# Questions on a helical binder for Csm2

The target is Csm2 from Eubacteriales, a small protein subunit of a type III CRISPR interference complex.

Target sequence: MNRYQGQTGNGYQRQRSNGSKQAAILEAEEIPADYVESAERVMRGLGTEGDNGTLRFKLTTSKIRNIFSMVTDIYNVESRRREPELKQESISALQKMRVRILYDAGREKDAVKSFVEAAHLLQYIKGIGTNREKFINFANYMEALVAYHRYLGGDD

The binder is a minibinder, a small standalone protein built mostly from helices.

Starting design: STDRIRELLRQFKRVFGEDGDNPEFLEFLKYFVKFFIEELEKYEEEFDDEEEEEEFEEGLKEAIIWFAENYGGEGDVERVKELLNQ

Here is the predicted structure of the unmutated complex.
């Protein structure tokens, strides 16, 4: 039996009531227009002070690049298309990517889970649905995250 | 052995596969199970290291918990924790 919800158009108003005790239902989100600045804030928030003004990250370069490589595989297919909807193969690849992210985050809570939560990766991926342009926006956001991770001091 | 991991995946699918009320949730569950079966098959062919099997199992357990926390309904986290204590 499928339950039918009545709330629409107010997804952005959903807040944690009574602190953090309420179970979170994953909400679809759209990547903001200033996503480059958002990516910088995310990466700066994950880093701790290192040598010579660089930051140290528990998230390694290999871990963020493992996620990014899945994104680029889909991007290589979808950036060459003009259709408004993703190919079925790309939709399937996005679901597999979501699962890989859950697995990696489950294994490495201080490095990967913290990053996934701070960057809202699962929320943004849910927000893609089947929309090709939204996927391209997500890929650009991921590229900015990788760029700032490297720029601020991410090490292998 | 990997028999324990396969049993865990089967029980996880049973816990959530019959109670789903959202087609998108059920499709995601299917990809979740398929992903771990495929990954397990890779480890069975390439790795015979007990430590690597334990790391895989621990990662799977944590992913199951996070799945329930983010995609499950009321009581599903407790059901999952109960499953994982077996």
């Amino acid at each position: 039996m499928n339950r039918y919800q009545g709330q629409t158009g107010n997804g952005y108003q959903r807040q944690r009531s009574n602190g953090s005790k309420q179970a979170a239902i994953l909400e679809a989100e759209e990547i903001p227009a200033d996503y480059v600045e958002s990516a910088e804030r995310v990466m700066r928030g994950l880093g701790t002070e290192g040598d010579n003004g660089t930051l140290r990250f528990k998230l390694t370069t290999s871990k963020i690049r493992n996620i990014f490589s899945m994104v680029t595989d889909i991007y290589n297919v979808e950036s060459r298309r003009r259709e408004p909807e993703l190919k079925q193969e790309s939709i399937s690849a996005l679901q597999k990517m979501r699962v890989r992210i859950l697995y990696d985050a489950g294994r490495e809570k201080d490095a990967v889970k913290s990053f996934v939560e701070a960057a809202h990766l699962l929320q943004y991926i849910k927000g893609i649905g089947t929309n090709r342009e939204k996927f391209i926006n997500f890929a650009n956001y991921m590229e900015a995250l990788v760029a700032y991770h490297r720029y601020l001091g991410g090490d292998d | 052995s990997t028999d324990r991991i396969r049993e865990l995946l089967r029980q996880f699918k049973r816990v959530f596969g019959e109670d789903g009320d959202n087609p998108e949730f059920l499709e995601f569950l299917k990809y979740f199970v398929k992903f771990f079966i495929e990954e397990l098959e890779k480890y069975e062919e390439e790795f015979d290291d007990e430590e690597e099997e334990e790391e895989f199992e621990e990662g799977l357990k944590e992913a199951i918990i996070w799945f329930a926390e983010n995609y499950g309904g009321e009581g599903d986290v407790e059901r999952v924790k109960e499953l994982l204590n077996q």

Every structure here is modelled, and every verdict on binding is a prediction drawn from that modelled interface, not a laboratory measurement.

In the starting model, binder helices 2 and 3 lie against the target's helical surface. From helix 2, F28, F32 and F35 pack around target residues R98, V99, L102 and Y103, while Y31 rests on target Q95 and K96 and F36 on target Y103. Binder E39 forms a salt bridge with target R100, although binder K42 brings a like charge close to that same arginine.

From helix 3, binder F56 packs on target Y103, A63 on L102, and W66 on a broader patch that includes L102, A105, K113, V116 and L122. Binder E55 and E62 make salt bridges with target R107 and K109. Near the end of the helix, the backbone of N70 hydrogen-bonds to the backbone of target L26, and Y71 hydrogen-bonds to target R98.

Each mutant below is compared with the current lead, which at first is this starting design.

## A63W

Does A63W reduce how well the binder holds onto the target?

Yes, the hold is predicted to be greatly reduced, and the starting design stays the current lead. A63 is a small helix 3 residue packed on target L102. With tryptophan there, the model no longer settles on a dependable placement, so the new contacts cannot be read. A likely reason is size: a bulky ring system replaces a very small side chain at a packed position.

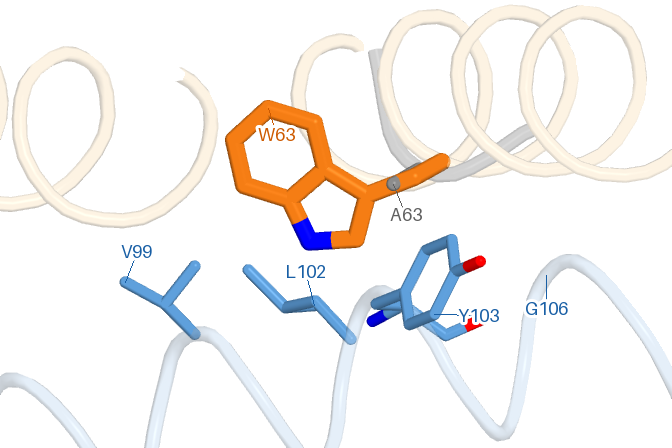
Close-up of A63W laid onto the earlier design's pose, with the old side chain in gray, the new one in orange and target residues V99, L102, Y103 and G106 in blue. Each close-up shows one of several predicted models, with close polar atoms joined by dashes; some don't hold up in repeat predictions, and the text doesn't count them.

## F56T

Comment on whether F56T favours or disfavours binding to the target.

It is predicted to disfavour binding strongly, so the current lead is unchanged. F56, on helix 3, packs its aromatic ring on target Y103. Threonine is smaller and partly polar, and the modelled complex loses its reliable placement. The inference is that T56 offers too little nonpolar surface to replace the ring.

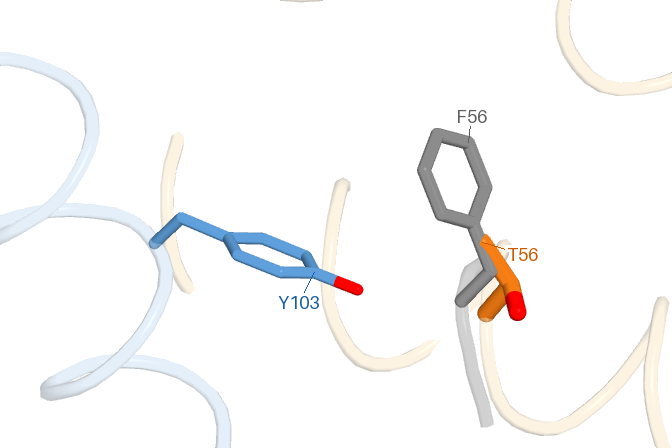
Close-up of F56T laid onto the earlier design's pose, with target residue Y103.

## F32L/F36Y

Does F32L/F36Y confer improved recognition of the target?

No, recognition is predicted to worsen by a wide margin, and neither edit is kept. In the current lead, F32 packs on target V99 and L102, and F36 packs on target Y103. F32L trades a ring for a smaller nonpolar side chain; F36Y keeps the ring but adds a polar hydroxyl. The mutant has no trustworthy pose, and because the edits arrive together, the loss cannot be assigned to either one.

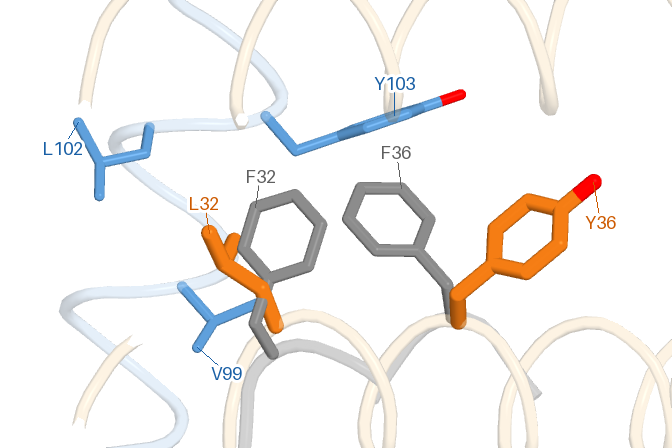
Close-up of F32L and F36Y, with target residues V99, L102 and Y103.

## F56I

I hope you don't mind a return to position 56, but does F56I reduce how well the binder holds onto the target?

Yes, the hold is predicted to be reduced, though the drop is not as severe as with F56T. The current lead stands. Isoleucine is nonpolar, like the phenylalanine it replaces, but it has no aromatic ring to set against target Y103. Once more the model gives no dependable placement. Since threonine and isoleucine both lack the ring, its loss is a reasonable inference for the trouble.

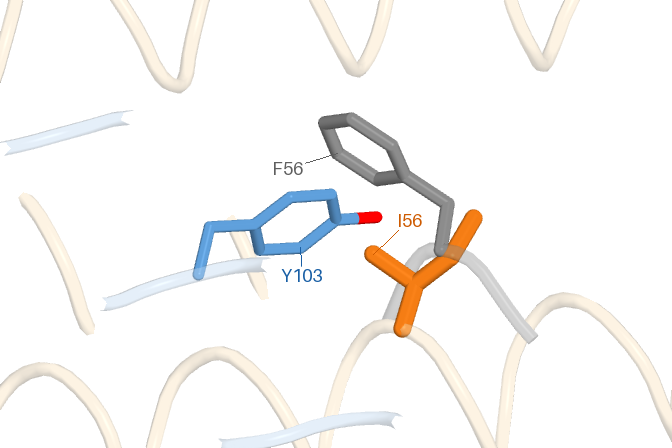
Close-up of F56I, with target residue Y103.

## F28L/E74P

Comment on whether F28L/E74P favours or disfavours binding to the target.

It is predicted to favour binding, and both edits are carried forward in a new current lead. F28 packed on target R98, V99 and L102; L28 now packs on Q95 and R98. E74 sits in a loop with no steady target contact, and P74 has none either. The binder shifts, bringing E24 into a salt bridge with target R98 and F67 onto L102. That added charge pairing may help, but the two edits are not separated, so neither can claim the gain.

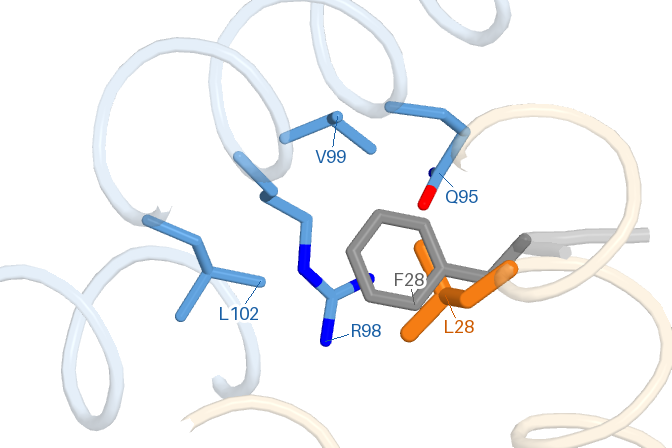
Close-up of F28L, with target residues Q95, R98, V99 and L102.

## F56H/L60A

Does F56H/L60A confer improved recognition of the target?

No, recognition is predicted to be far worse, and the current lead keeps F56 and L60. H56 replaces the packing on target Y103 with a hydrogen bond to it, while position 60 only grazes Y103 before and after. Elsewhere, E55 loses its salt bridge with target R107 and N70 its packing on L26, although E24 reaches K126 and A63 reaches Y103. One inference is that a polar contact at position 56 does not make up for nonpolar packing, but L60A may also contribute.

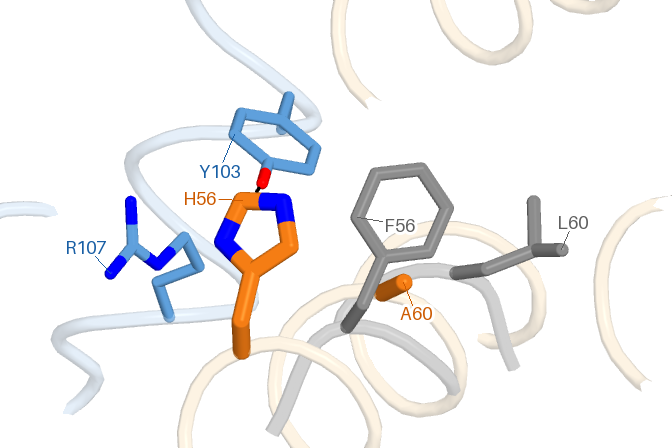
Close-up of F56H and L60A, with target residues Y103 and R107.

## W66Y

Does W66Y reduce how well the binder holds onto the target?

No, the hold is predicted to become firmer, and Y66 joins the current lead. W66, on helix 3, packed on target L102, A105, K113, V116, E117 and L122. The smaller tyrosine keeps most of that patch, letting go of V116, and adds a hydrogen bond to E117. This is a single edit, so the gain belongs to it. The likely reason is that tyrosine stays aromatic while its hydroxyl suits a patch that mixes nonpolar and charged residues.

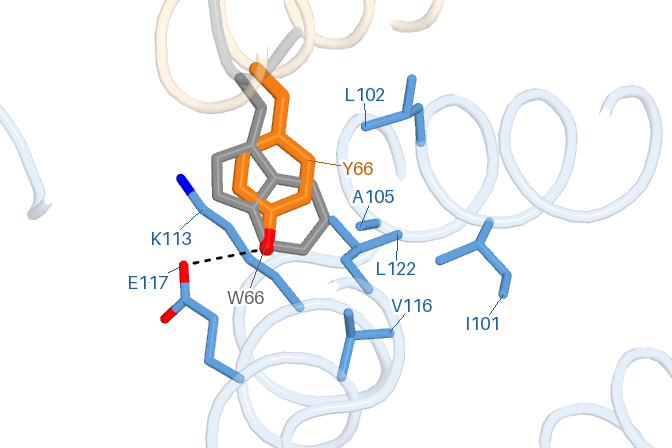
Close-up of W66Y, with target residues I101, L102, A105, K113, V116, E117 and L122.

## F36L/E62G

Comment on whether F36L/E62G favours or disfavours binding to the target.

It is predicted to favour binding, and both edits enter the current lead. L36 still packs on target Y103, as F36 did. G62 gives up E62's salt bridge with target K109 and now only brushes G106. As the binder shifts, L28 gains packing on V99, and E39 recovers a salt bridge with R100 and packs on Y103. Those gains may outweigh the lost charge pair, but the edits were made together and their shares are unknown.

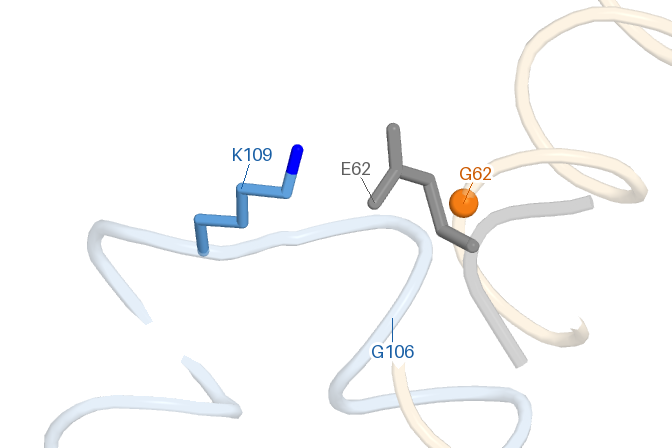
Close-up of E62G, with target residues G106 and K109.

## L28K

Does L28K confer improved recognition of the target?

No, recognition is predicted to be far worse, so L28 stays. In the current lead it packs on target R98 and V99. Lysine puts a positive charge beside positively charged R98 and gives up a compact nonpolar side chain. The model finds no placement it can stand behind. Charge repulsion is a sensible inference, though not one that can be read from a reliable pose.

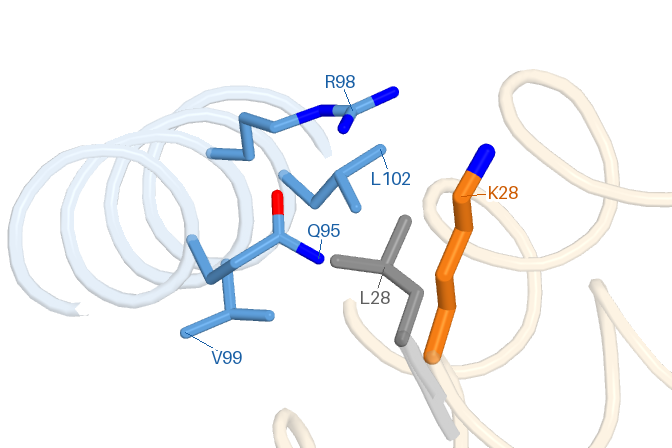
Close-up of L28K laid onto the earlier design's pose, with target residues Q95, R98, V99 and L102.

## G59W

Does G59W reduce how well the binder holds onto the target?

Yes, the hold is predicted to be greatly reduced, and G59 remains in the current lead. This helix 3 glycine only grazes target R107, whereas W59 packs on it. That local gain comes with a shifted pose in which L28 loses V99 and Y66 loses G106, even as F32 picks up L102. The inference is that tryptophan is too large for this spot and disturbs packing elsewhere.

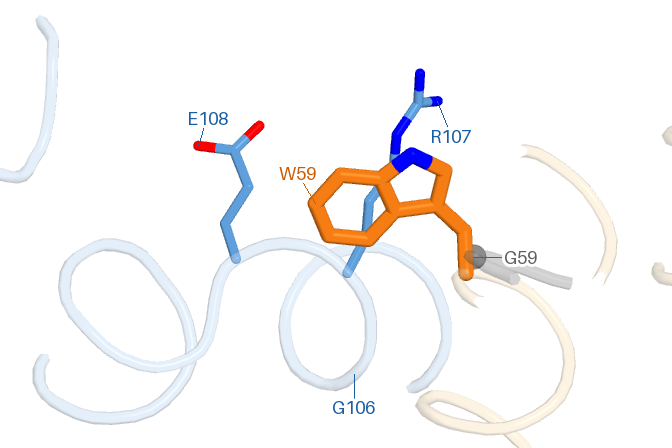
Close-up of G59W, with target residues G106, R107 and E108.

## E39Q/V77I

Comment on whether E39Q/V77I favours or disfavours binding to the target.

It is predicted to do neither: the mutant is about level with the current lead, which is left as it was. Q39 keeps its packing on target Y103 but, being uncharged, loses the salt bridge with R100. V77, on helix 4, has no steady target contact, and neither does I77. Y31 gains packing on S92, and K42 no longer sits close to R100. The level result suggests that the E39 salt bridge is not decisive, unless V77I hides a cost.

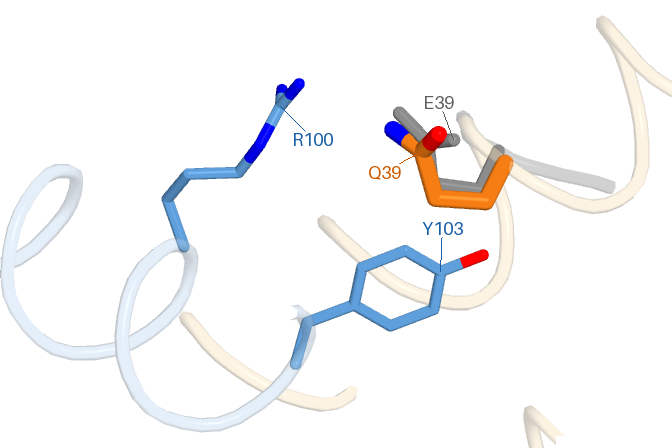
Close-up of E39Q, with target residues R100 and Y103.

## N70D

Does N70D confer improved recognition of the target?

No, recognition is predicted to be far worse, and N70 is retained. In the current lead, N70 lightly touches target A24, L26, L102 and L122. D70 packs on L26, yet the pose shifts and Y66 loses its hydrogen bond to E117. A likely reason is charge: aspartate places a negative group against a mostly nonpolar pocket.

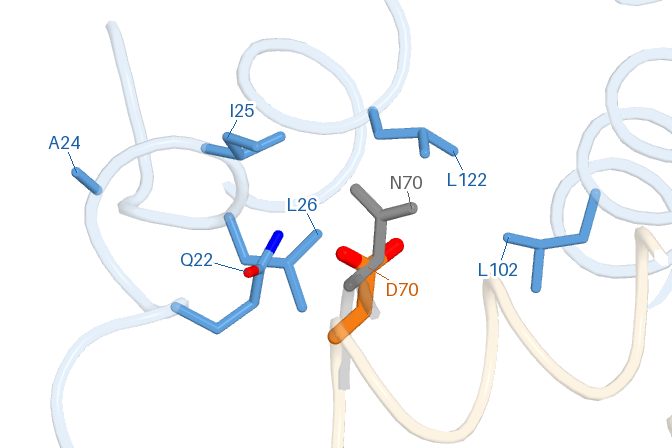
Close-up of N70D, with target residues Q22, A24, I25, L26, L102 and L122.

## E24I

Does E24I reduce how well the binder holds onto the target?

Yes, a large reduction is predicted, and E24 stays in the current lead. This helix 2 glutamate forms salt bridges with target R98 and K126. I24 has no steady target contact, and L28 loses its packing on V99 as the pose shifts. The natural inference is that an uncharged side chain cannot answer two positive target residues.

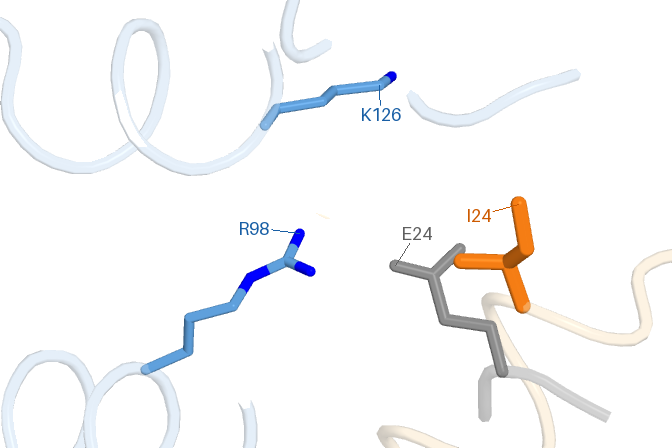
Close-up of E24I, with target residues R98 and K126.

## E39W/N70R

Comment on whether E39W/N70R favours or disfavours binding to the target.

It is predicted to disfavour binding strongly, and neither edit is adopted. W39 packs on target R100 and Y103 but has no charge to pair with R100. R70 packs on L26 and L122 and forms a salt bridge with E117. Against these gains, L28 loses V99, Y31 loses K96 and F35 loses Y103. The bulk of the new side chains may push established packing aside, but the pair cannot be untangled.

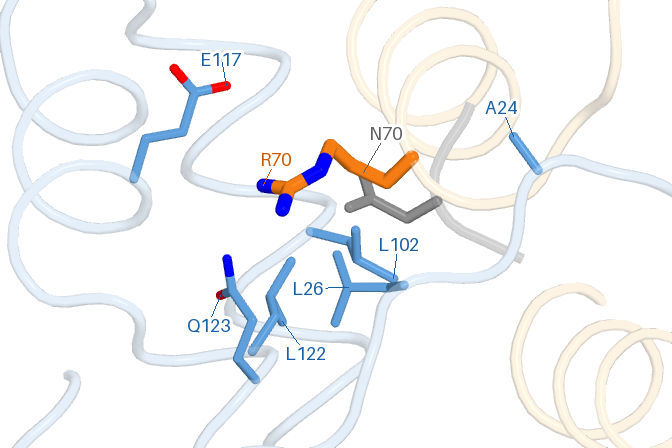
Close-up of N70R, with target residues A24, L26, L102, E117, L122 and Q123.

## F56N/L60V

Does F56N/L60V confer improved recognition of the target?

No, recognition is predicted to be far worse, and the current lead holds. Here F56 touches target Y103 and R107 only lightly, and N56 makes a hydrogen bond to Y103. V60 grazes Y103 where L60 grazed R107, and L28 loses V99. These modest changes do not fully explain so large a drop. Losing the nonpolar ring at position 56 may matter, but L60V cannot be excluded.

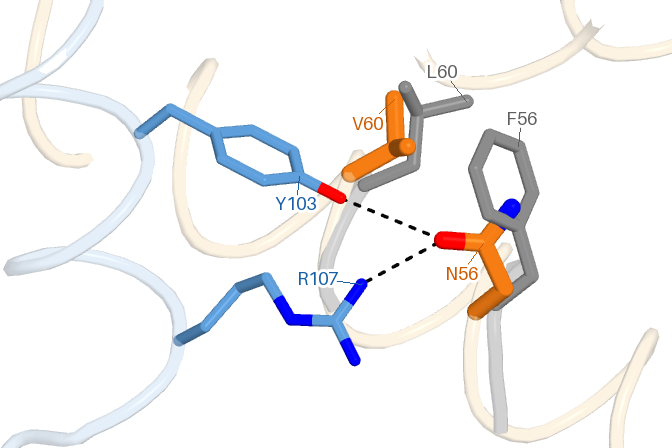
Close-up of F56N and L60V, with target residues Y103 and R107.

## N70L

Does N70L reduce how well the binder holds onto the target?

No, the hold is predicted to be essentially unaffected, and the current lead keeps N70. L70 packs on target L26, and its backbone hydrogen-bonds to the backbone of L26. F32 gains L102 while L28 loses V99. An uncharged, nonpolar side chain plausibly suits this pocket, with local gains offset by the shift elsewhere.

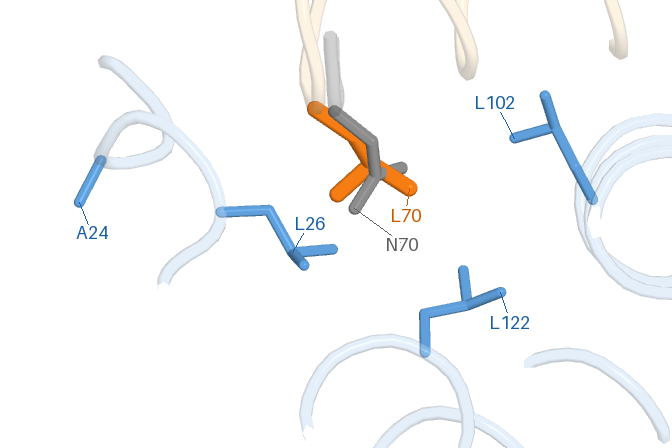
Close-up of N70L, with target residues A24, L26, L102 and L122.

## F35N

Comment on whether F35N favours or disfavours binding to the target.

It is predicted to disfavour binding strongly, so F35 stays. This helix 2 ring packs on target V99, R100 and Y103. N35 reaches K96 and V99 but abandons R100 and Y103, and E39 and Y66 each lose some packing too. The inference is that a small polar side chain cannot fill the space of a large nonpolar ring.

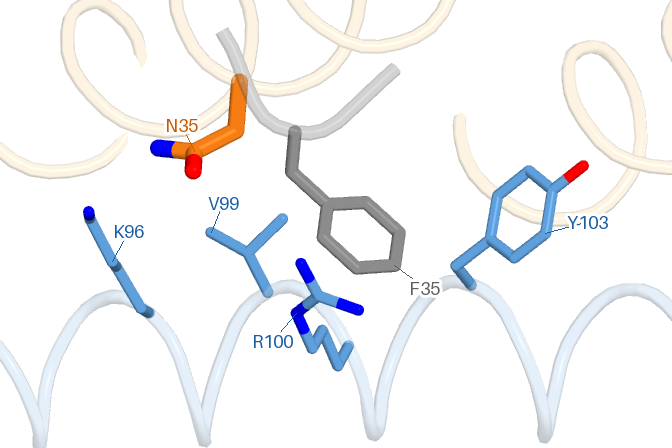
Close-up of F35N, with target residues K96, V99, R100 and Y103.

## L60E

Does L60E confer improved recognition of the target?

No, recognition is predicted to be far worse, and L60 is kept. L60 only grazes target R107, and E60 has no steady target contact. The binder settles into a different pose altogether. So slight a contact does not explain so large a loss; all that can be said is that a charged side chain is poorly tolerated here.

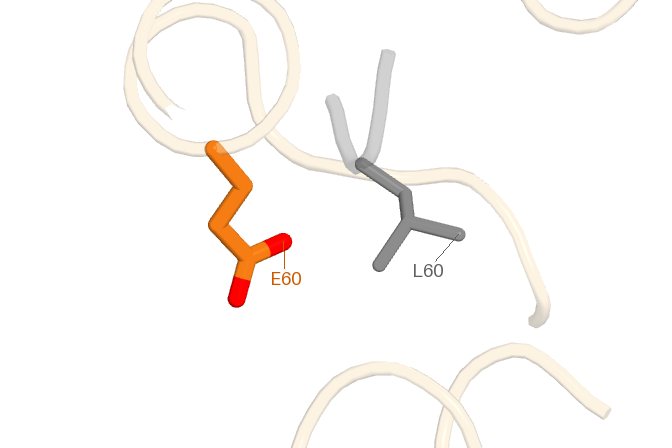
Close-up of L60E, with the old binder laid onto the new pose and no target residue close enough to be drawn.

## The overall best design

The best design carries F28L, E74P, W66Y, F36L and E62G, and is predicted to bind far better than the starting design.

Final sequence: STDRIRELLRQFKRVFGEDGDNPEFLELLKYFVKFLIEELEKYEEEFDDEEEEEEFEEGLKGAIIYFAENYGGPGDVERVKELLNQ

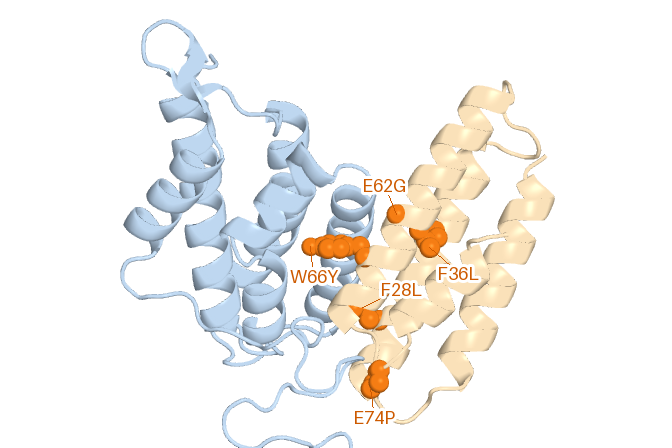
The whole final complex, with the target in pale blue, the binder in pale orange, and the side chains that differ from the start as orange spheres.

## What does this target want from a binder?

The predictions favor a nonpolar face on helix 2, set against target V99, L102 and Y103. F35 should stay a large ring, since asparagine fares far worse. Leucine works at positions 28 and 36 in the best design, though each arrived with a partner edit; lysine at 28 is strongly disfavoured beside target R98. F32 is best left alone, with the caution that its only test also changed F36.

They also favor negative charge where the target is positive. E24, facing R98 and K126, is the clearest case. E39 pairs with R100, but glutamine there comes out about level alongside V77I, so that charge looks less critical.

On helix 3, tyrosine at 66 is favored over tryptophan, with packing across L102, A105 and K113 and a hydrogen bond to E117. Phenylalanine at 56 is worth keeping: threonine and isoleucine are worse on their own, and histidine and asparagine fail in company with changes at L60. Position 70, near L26, accepts asparagine or leucine but not aspartate; arginine was tried only together with E39W.

What to avoid is bulk at A63 and G59, where tryptophan is strongly disfavoured, and charge at L60. A new local contact is no guarantee either: W59 and D70 both gain packing while the predicted binding falls sharply.